Biochemist: The target is a head-tail adaptor protein from Bacillaceae.

Target sequence: MMYLRQGKSSVEIGELRTKIDICVEGTEIDRKNGIQKTVYNSILTTRAKVIGESGKAFLGADRELHQVRKRVFLRKRRNLQLTEKHFIRLEDGYVYKIYSLNEYDVMFNELLLQRIEQ

Starting minibinder: SVSAREFREAYNSIARRAREALARGARSEAREFKREFNRLSGELLAAILDDDQFDRVLEEFLDLLSAYERAQ

In silico complex, binder last:
Amino acid sequence: MMYLRQGKSSVEIGELRTKIDICVEGTEIDRKNGIQKTVYNSILTTRAKVIGESGKAFLGADRELHQVRKRVFLRKRRNLQLTEKHFIRLEDGYVYKIYSLNEYDVMFNELLLQRIEQ
Amino acid sequence: SVSAREFREAYNSIARRAREALARGARSEAREFKREFNRLSGELLAAILDDDQFDRVLEEFLDLLSAYERAQ
């Protein structure tokens, strides 16, 4: 008889080592040429667990092929309702779109991130 | 449930023991402390609803872990 153990979180506090910025999209005028550009402004800096998942992990389901992707576990917060309208800046300086936002367990959300072109 | 004061007192005691163990070079004692703090962190998550308090405690815990790792 096969059974599953449910309800245990596999994310330990000591794994929440990566500083990330939760950002909102905005616009600025480039003073040199007057053209609007997209910017991403941090509204919160927090710690998360970040796992790199580059390559073709989704080849059979989706042709989103060589995109740099990250898997992030982020504690649920009372002071911020995370949505797909938010963006994540990582320590590499790049901004990532939230491609998938799912509840992982009672304490954590799971985010799948895809780097956006800057 | 664990009050914020009780948690802070427990954390400070554990942190002091870890710093003393690191000063003595006693890696096994520091590992036992790490396990105990991880257990208390589970109780913290259940008992503390304040996001800012959680962030502060996490930073202190990570600073201690980093100091332990550097001493190795």

Structural biologist: All structures and outcomes here are computed, with each verdict resting on a predicted interface rather than a measurement.

Biochemist: What does E9A/L49Y/F54W do to the binder in the first round?

Structural biologist: The modelled interface improves, making this the best design so far. On binder helix 3, F54 lies against target R75, whereas W54 also reaches I13 and M107, so the larger ring may cover more nonpolar surface. Loop residue Y49 keeps leucine's contact with target R78, and position 9 has no lasting contact. The pose shifts, and no substitution can take sole credit.

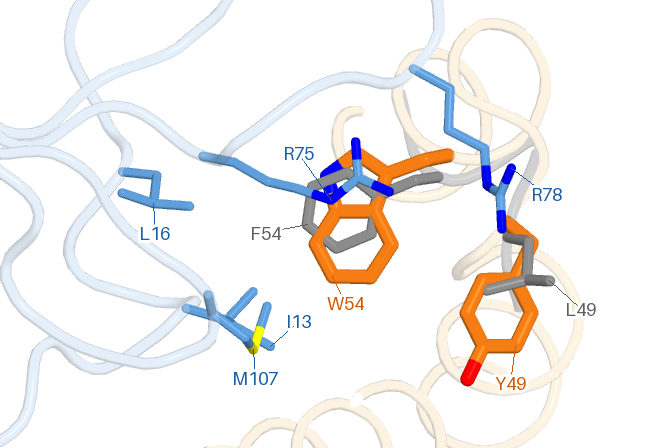
F54W and L49Y near target I13, R75, R78 and M107, with old side chains gray, new ones orange and target residues blue. In every panel, a dashed line is a polar contact in that particular model; the text counts only contacts that most of the models share.

Biochemist: Building on that, what about L58Y/F61W/L65Q?

Structural biologist: Predicted affinity falls, so these helix 3 substitutions are dropped. Y58 adds hydrogen bonds to the target backbone at I13 and L16, but position 61 moves from target I13 to G14, and binder I48 loses its backbone hydrogen bond to target R75. Position 65 stays marginal. The bulkier rings may push the binder into a less favorable pose.

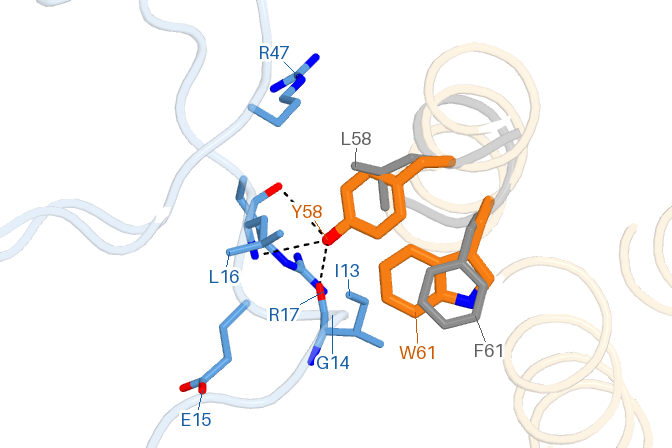
L58Y and F61W beside target I13, G14, L16 and R47.

Biochemist: How does R16Q/E20P/L62K fare?

Structural biologist: It is a far poorer predicted binder, with no reliable placement on the target. Binder L62 had rested against target G14, R17 and R47, where lysine would bring positive charge between arginines. Proline could also disrupt helix 1, so the cause is uncertain.

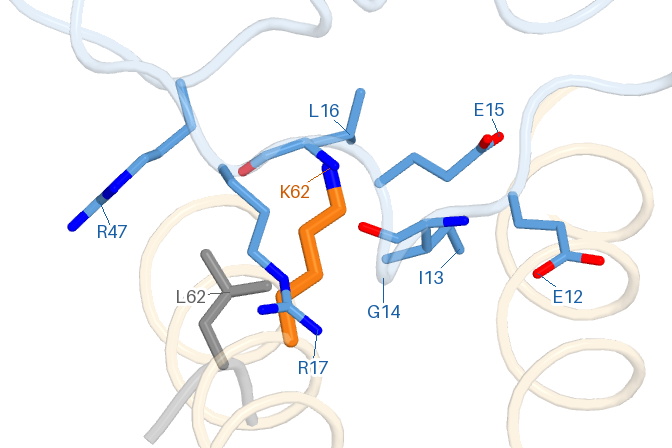
L62K laid onto the earlier design's pose, near target G14, R17 and R47.

Biochemist: And R16K/L44V/E69Q?

Structural biologist: Predicted affinity is essentially unchanged, and the best design so far stands. Binder positions 16 and 44 lose only glancing contacts, while Q69 gives up the salt bridge to target R17. That bridge may be dispensable here, or offset in the shifted pose by gains such as a hydrogen bond from binder D51 to target N79.

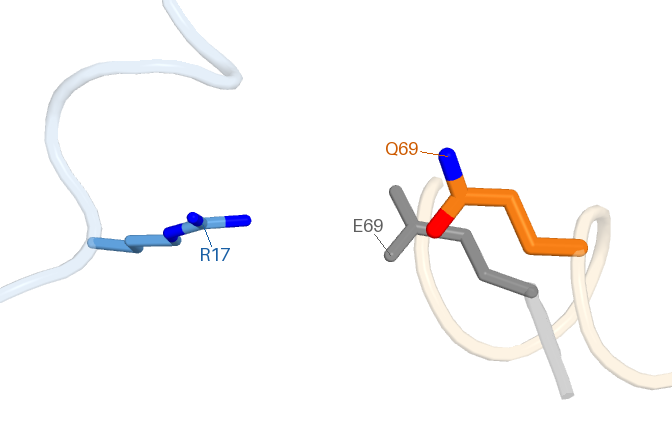
E69Q beside target R17.

Biochemist: What happens with E20N/W54D/E59Y?

Structural biologist: The modelled interface deteriorates sharply, leaving no trustworthy pose. W54D removes the ring that covered target I13, R75 and M107, and E59Y removes the charge paired with target R47. Either loss from helix 3 could be responsible.

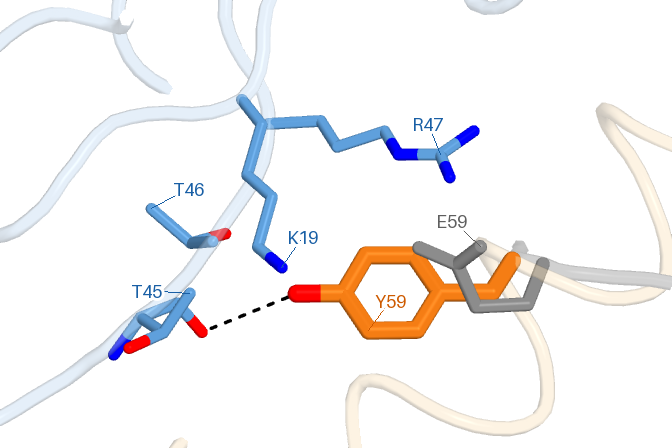
E59Y near target K19, T46 and R47.

Biochemist: What comes of N12D/E29A/A47G?

Structural biologist: Predicted affinity rises, and all three are carried forward. None of the new residues makes a lasting target contact, and the old A47 only grazed target R75. However, the pose shifts, and N38 on binder helix 2 now hydrogen-bonds to target E12 and the I13 backbone, while binder I14 and W54 leave I13. The benefit seems indirect.

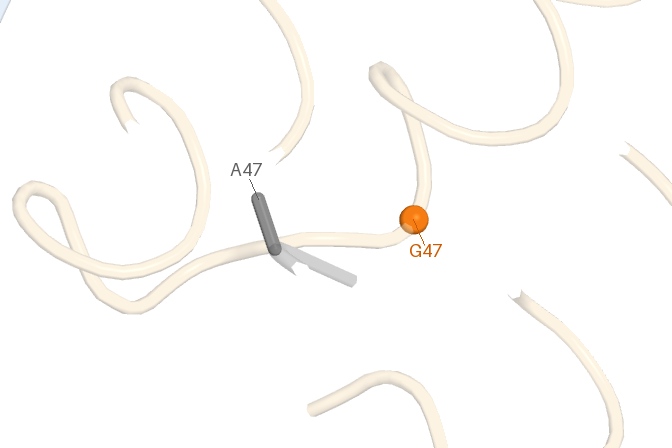
A47G, with the old binder laid onto the new pose and no target residue close enough to draw.

Biochemist: From there, what does A10V/A21S/K34E do?

Structural biologist: It is predicted to bind far worse. These positions on helices 1 and 2 have no persistent target contact before or after. Binder S66 loses its hydrogen bond to target R17, but the contacts hardly explain so large a drop.

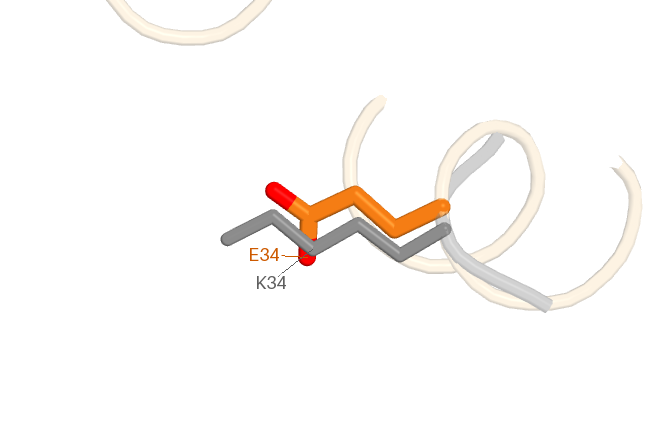
K34E, with no target residue close enough to draw.

Biochemist: How about N38Y/D55H?

Structural biologist: That pair is far inferior by the score, and its pose is uncertain. Binder N38 had hydrogen-bonded to target E12 and the backbone of I13 and G14, while D55 formed a salt bridge with target R77. Tyrosine may be too large for the first role, and histidine lacks the negative charge for the second.

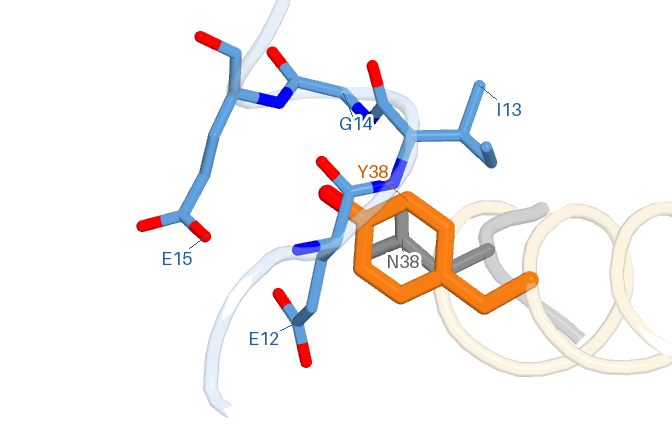
N38Y laid onto the earlier design's pose, near target E12, I13 and G14.

Biochemist: What does I14L/S28A give?

Structural biologist: A better predicted binder, which becomes the best design so far. Neither position steadily touches the target, and binder N38 even loses its bond to the target's I13 backbone, so contacts don't explain the gain. Leucine and alanine both favor helices and might stabilize helices 1 and 2.

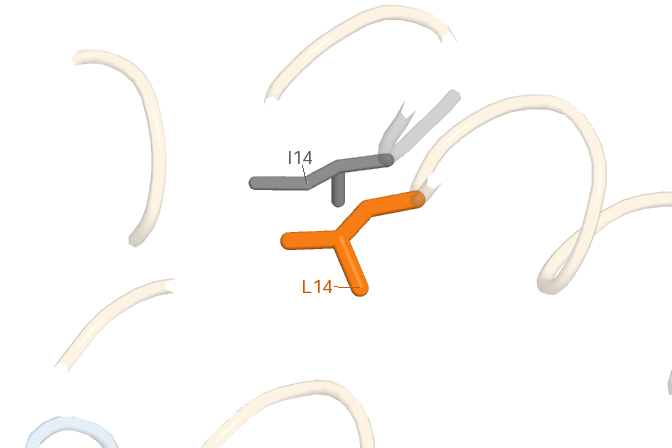
I14L, with no target residue near enough to show.

Biochemist: And V2E/F37T on that background?

Structural biologist: Predicted affinity falls steeply. F37 on helix 2 only brushed target I13 and G14, and neither new residue holds a contact. Yet binder N38 loses its bond to the target's G14 backbone, and Y49 lets go of target R78. Perhaps the phenylalanine supports the binder's shape.

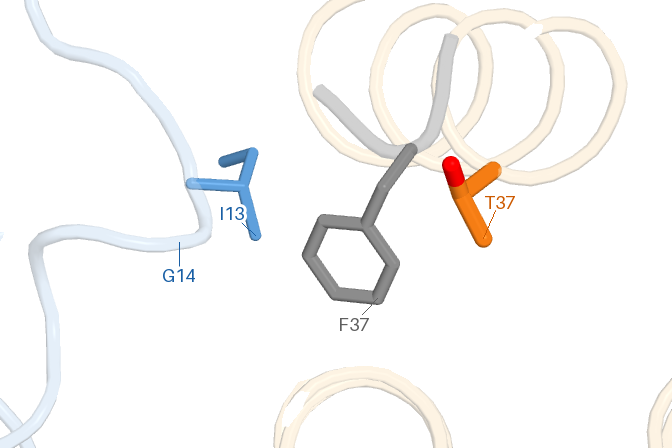
F37T beside target I13 and G14.

Biochemist: What is the result of S41A/G47Q?

Structural biologist: The modelled interface deteriorates greatly. On helix 2, A41 touches target I13 as serine did, and Q47 finds no steady partner. Hydrogen bonds from binder N38 to target E12 and binder S66 to target R17 disappear, which may outweigh a new one from D55 to target T46.

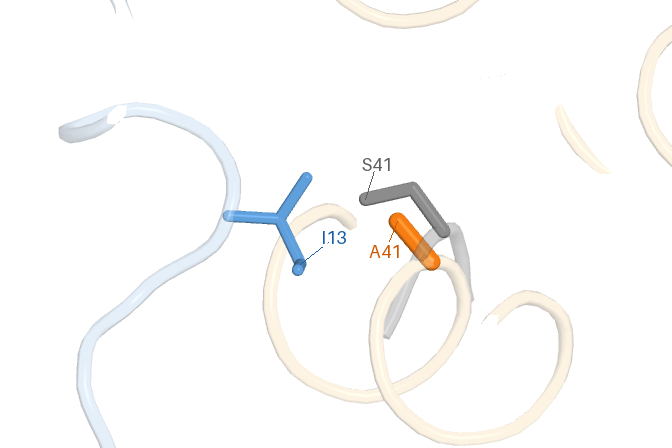
S41A beside target I13.

Biochemist: How does F37M/D55E/E59D turn out?

Structural biologist: It is predicted to bind much worse, and cannot be placed with confidence. Binder D55 and E59 had paired with target R77 and R47, respectively. Both charges survive, but one side chain grows and the other shrinks, so reach may matter as well as charge. Losing F37 is another possible cause.

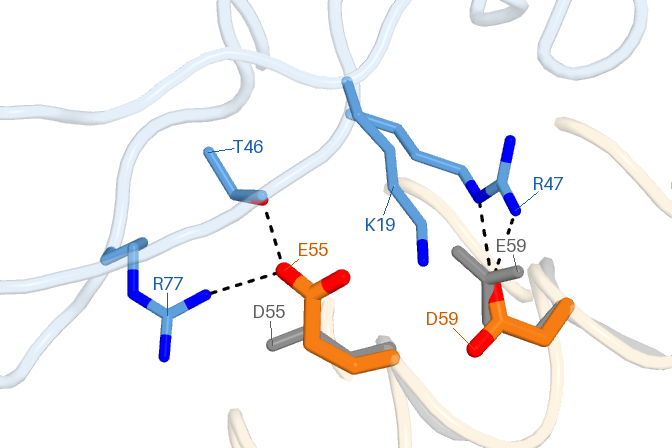
D55E and E59D near target K19, T46, R47 and R77.

Biochemist: What about N38F/R39F?

Structural biologist: By the score, it is far inferior. Binder F38 still lies against target E12, but its ring cannot make asparagine's hydrogen bonds to E12 and the G14 backbone, a plausible cost. F39 adds no stable contact, and in the shifted pose binder L45 leaves target I13.

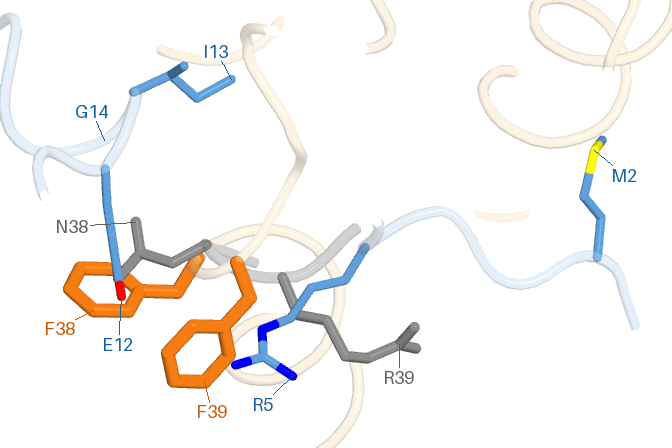
N38F and R39F near target M2, R5, E12, I13 and G14.

Biochemist: And N38H/E43F/D51E?

Structural biologist: Predicted affinity falls a long way. Binder H38 bonds to the target's I13 backbone instead of E12 and G14, and F43 has no regular partner. On helix 3, E51 keeps the salt bridge to target R75 but loses the hydrogen bond to the N79 backbone. The shorter aspartate may fit that target loop better, though its effect isn't isolated.

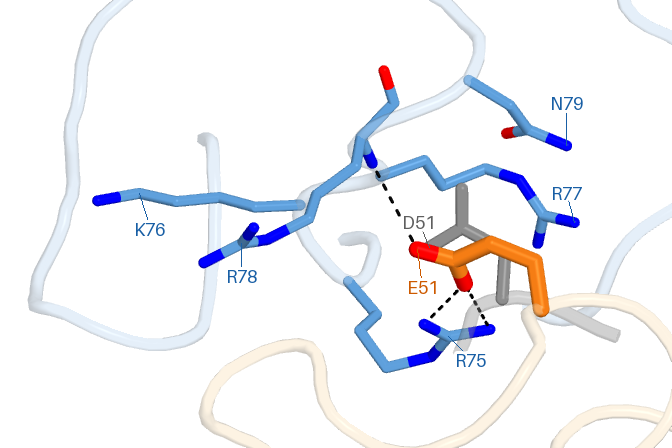
D51E among target R75, R77, R78 and N79.

Biochemist: Where does S41V/E43Q lead?

Structural biologist: To a much poorer predicted binder. V41 still meets target I13, and position 43 stays unengaged. Hydrogen bonds from the binder's Y49 backbone to target R78 and from S66 to target R17 vanish. Since alanine at 41 also accompanied a large drop, serine's small polar side chain may matter, although neither substitution came alone.

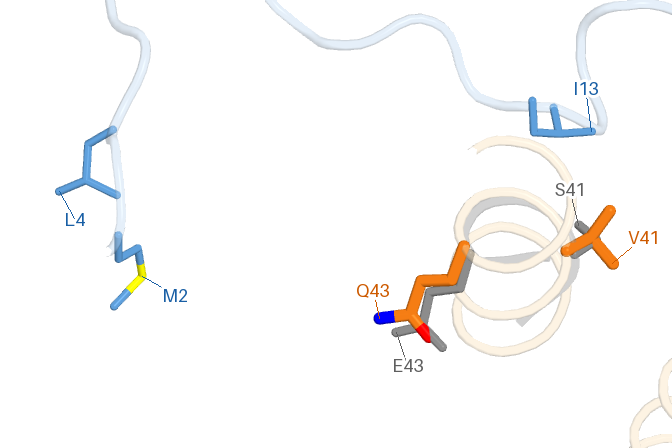
S41V and E43Q near target M2, L4 and I13.

Biochemist: What does N38K/A46S do?

Structural biologist: The modelled interface deteriorates markedly. Binder K38 forms a salt bridge with target E12 but gives up the G14 backbone bond, while S46 only skims the target. The same Y49 and S66 hydrogen bonds go too. Charge pairing may be no replacement for asparagine's short-range hydrogen bonding.

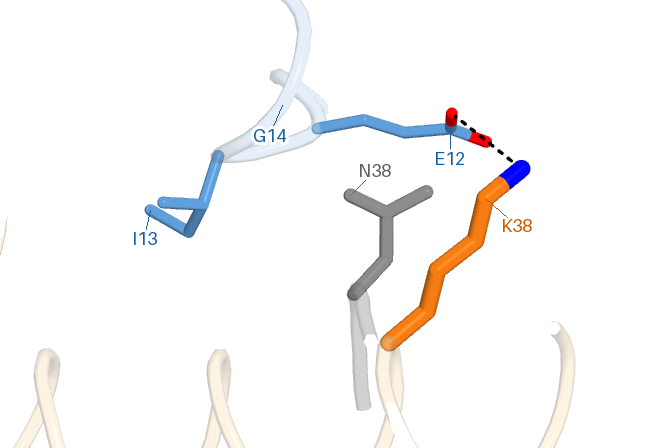
N38K beside target E12, I13 and G14.

Biochemist: How does E43F/A46I/E69Q compare?

Structural biologist: It is predicted to bind far worse. Q69 loses the salt bridge to target R17, but that was tolerated earlier. The bulkier helix 2 residues make no steady contacts, yet may drive the pose shift in which binder N38 parts from target E12 and G14.

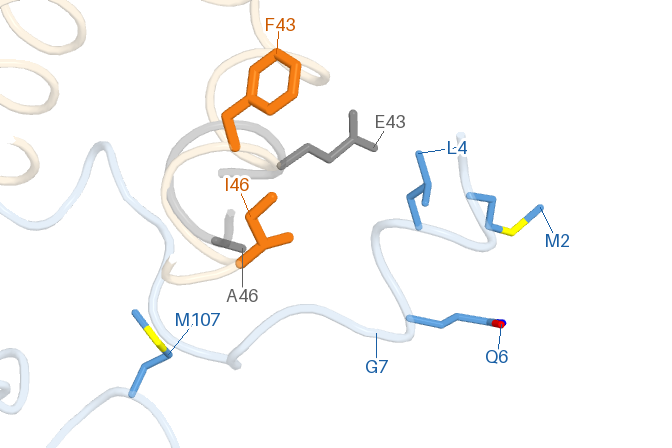
A46I and E43F near target M2, L4, Q6, G7 and M107.

Biochemist: And S1A/D55Y?

Structural biologist: Predicted affinity falls sharply. Binder Y55 leans on target R75 and R77 but cannot form aspartate's salt bridge, and N38 again loses its bonds to target E12 and G14. Position 1 has no lasting contact, making D55Y the likelier cause.

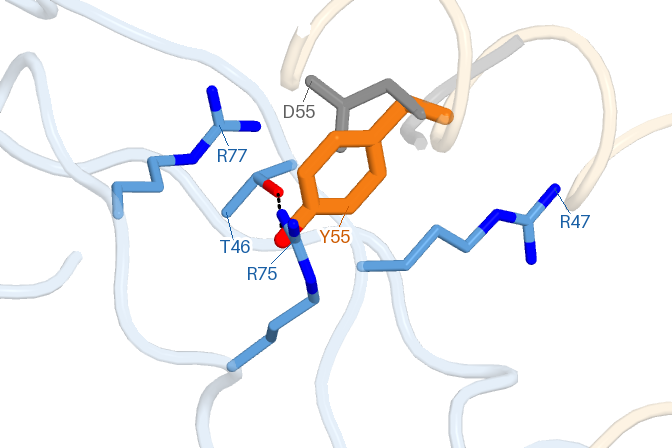
D55Y near target T46, R47, R75 and R77.

Biochemist: Which design is best overall?

Structural biologist: The one from round nine, carrying E9A/N12D/I14L/S28A/E29A/A47G/L49Y/F54W. It is predicted to bind far better than the start, with a confidently modelled interface.

Its sequence: SVSAREFRAAYDSLARRAREALARGARAAAREFKREFNRLSGELLAGIYDDDQWDRVLEEFLDLLSAYERAQ

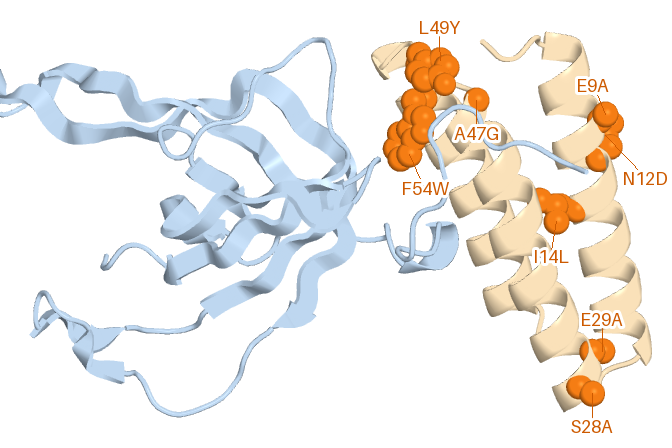
The whole final complex, with the target pale blue, the binder pale orange and side chains that differ from the start as orange spheres.

Biochemist: So what does this target want from a binder?

Structural biologist: The predictions favor acidic residues on helix 3 facing the target's arginines: binder D51, D55, E59 and E69 pair with target R75, R77, R47 and R17, respectively, though the last pairing appears less essential. D51 also bonds to the target backbone at R78 and N79, and binder S66 to target R17.

They also favor aromatic and aliphatic cover, with binder Y49 on target Q6 and R78, W54 on target L16 and R75, and L58 and L62 on target R47. On helix 2, small S41 and nonpolar L45 meet target I13, while N38 supplies an amide for target E12 and the G14 backbone.

The predictions discourage replacing binder F37, N38 or S41, changing the length or charge of the acids at 51, 55 and 59, enlarging 58 and 61, or putting charge at 54 or 62. These lessons are inferred from combined substitutions, and positions without direct contacts deserve care too, since changes there accompany both gains and large losses in predicted affinity.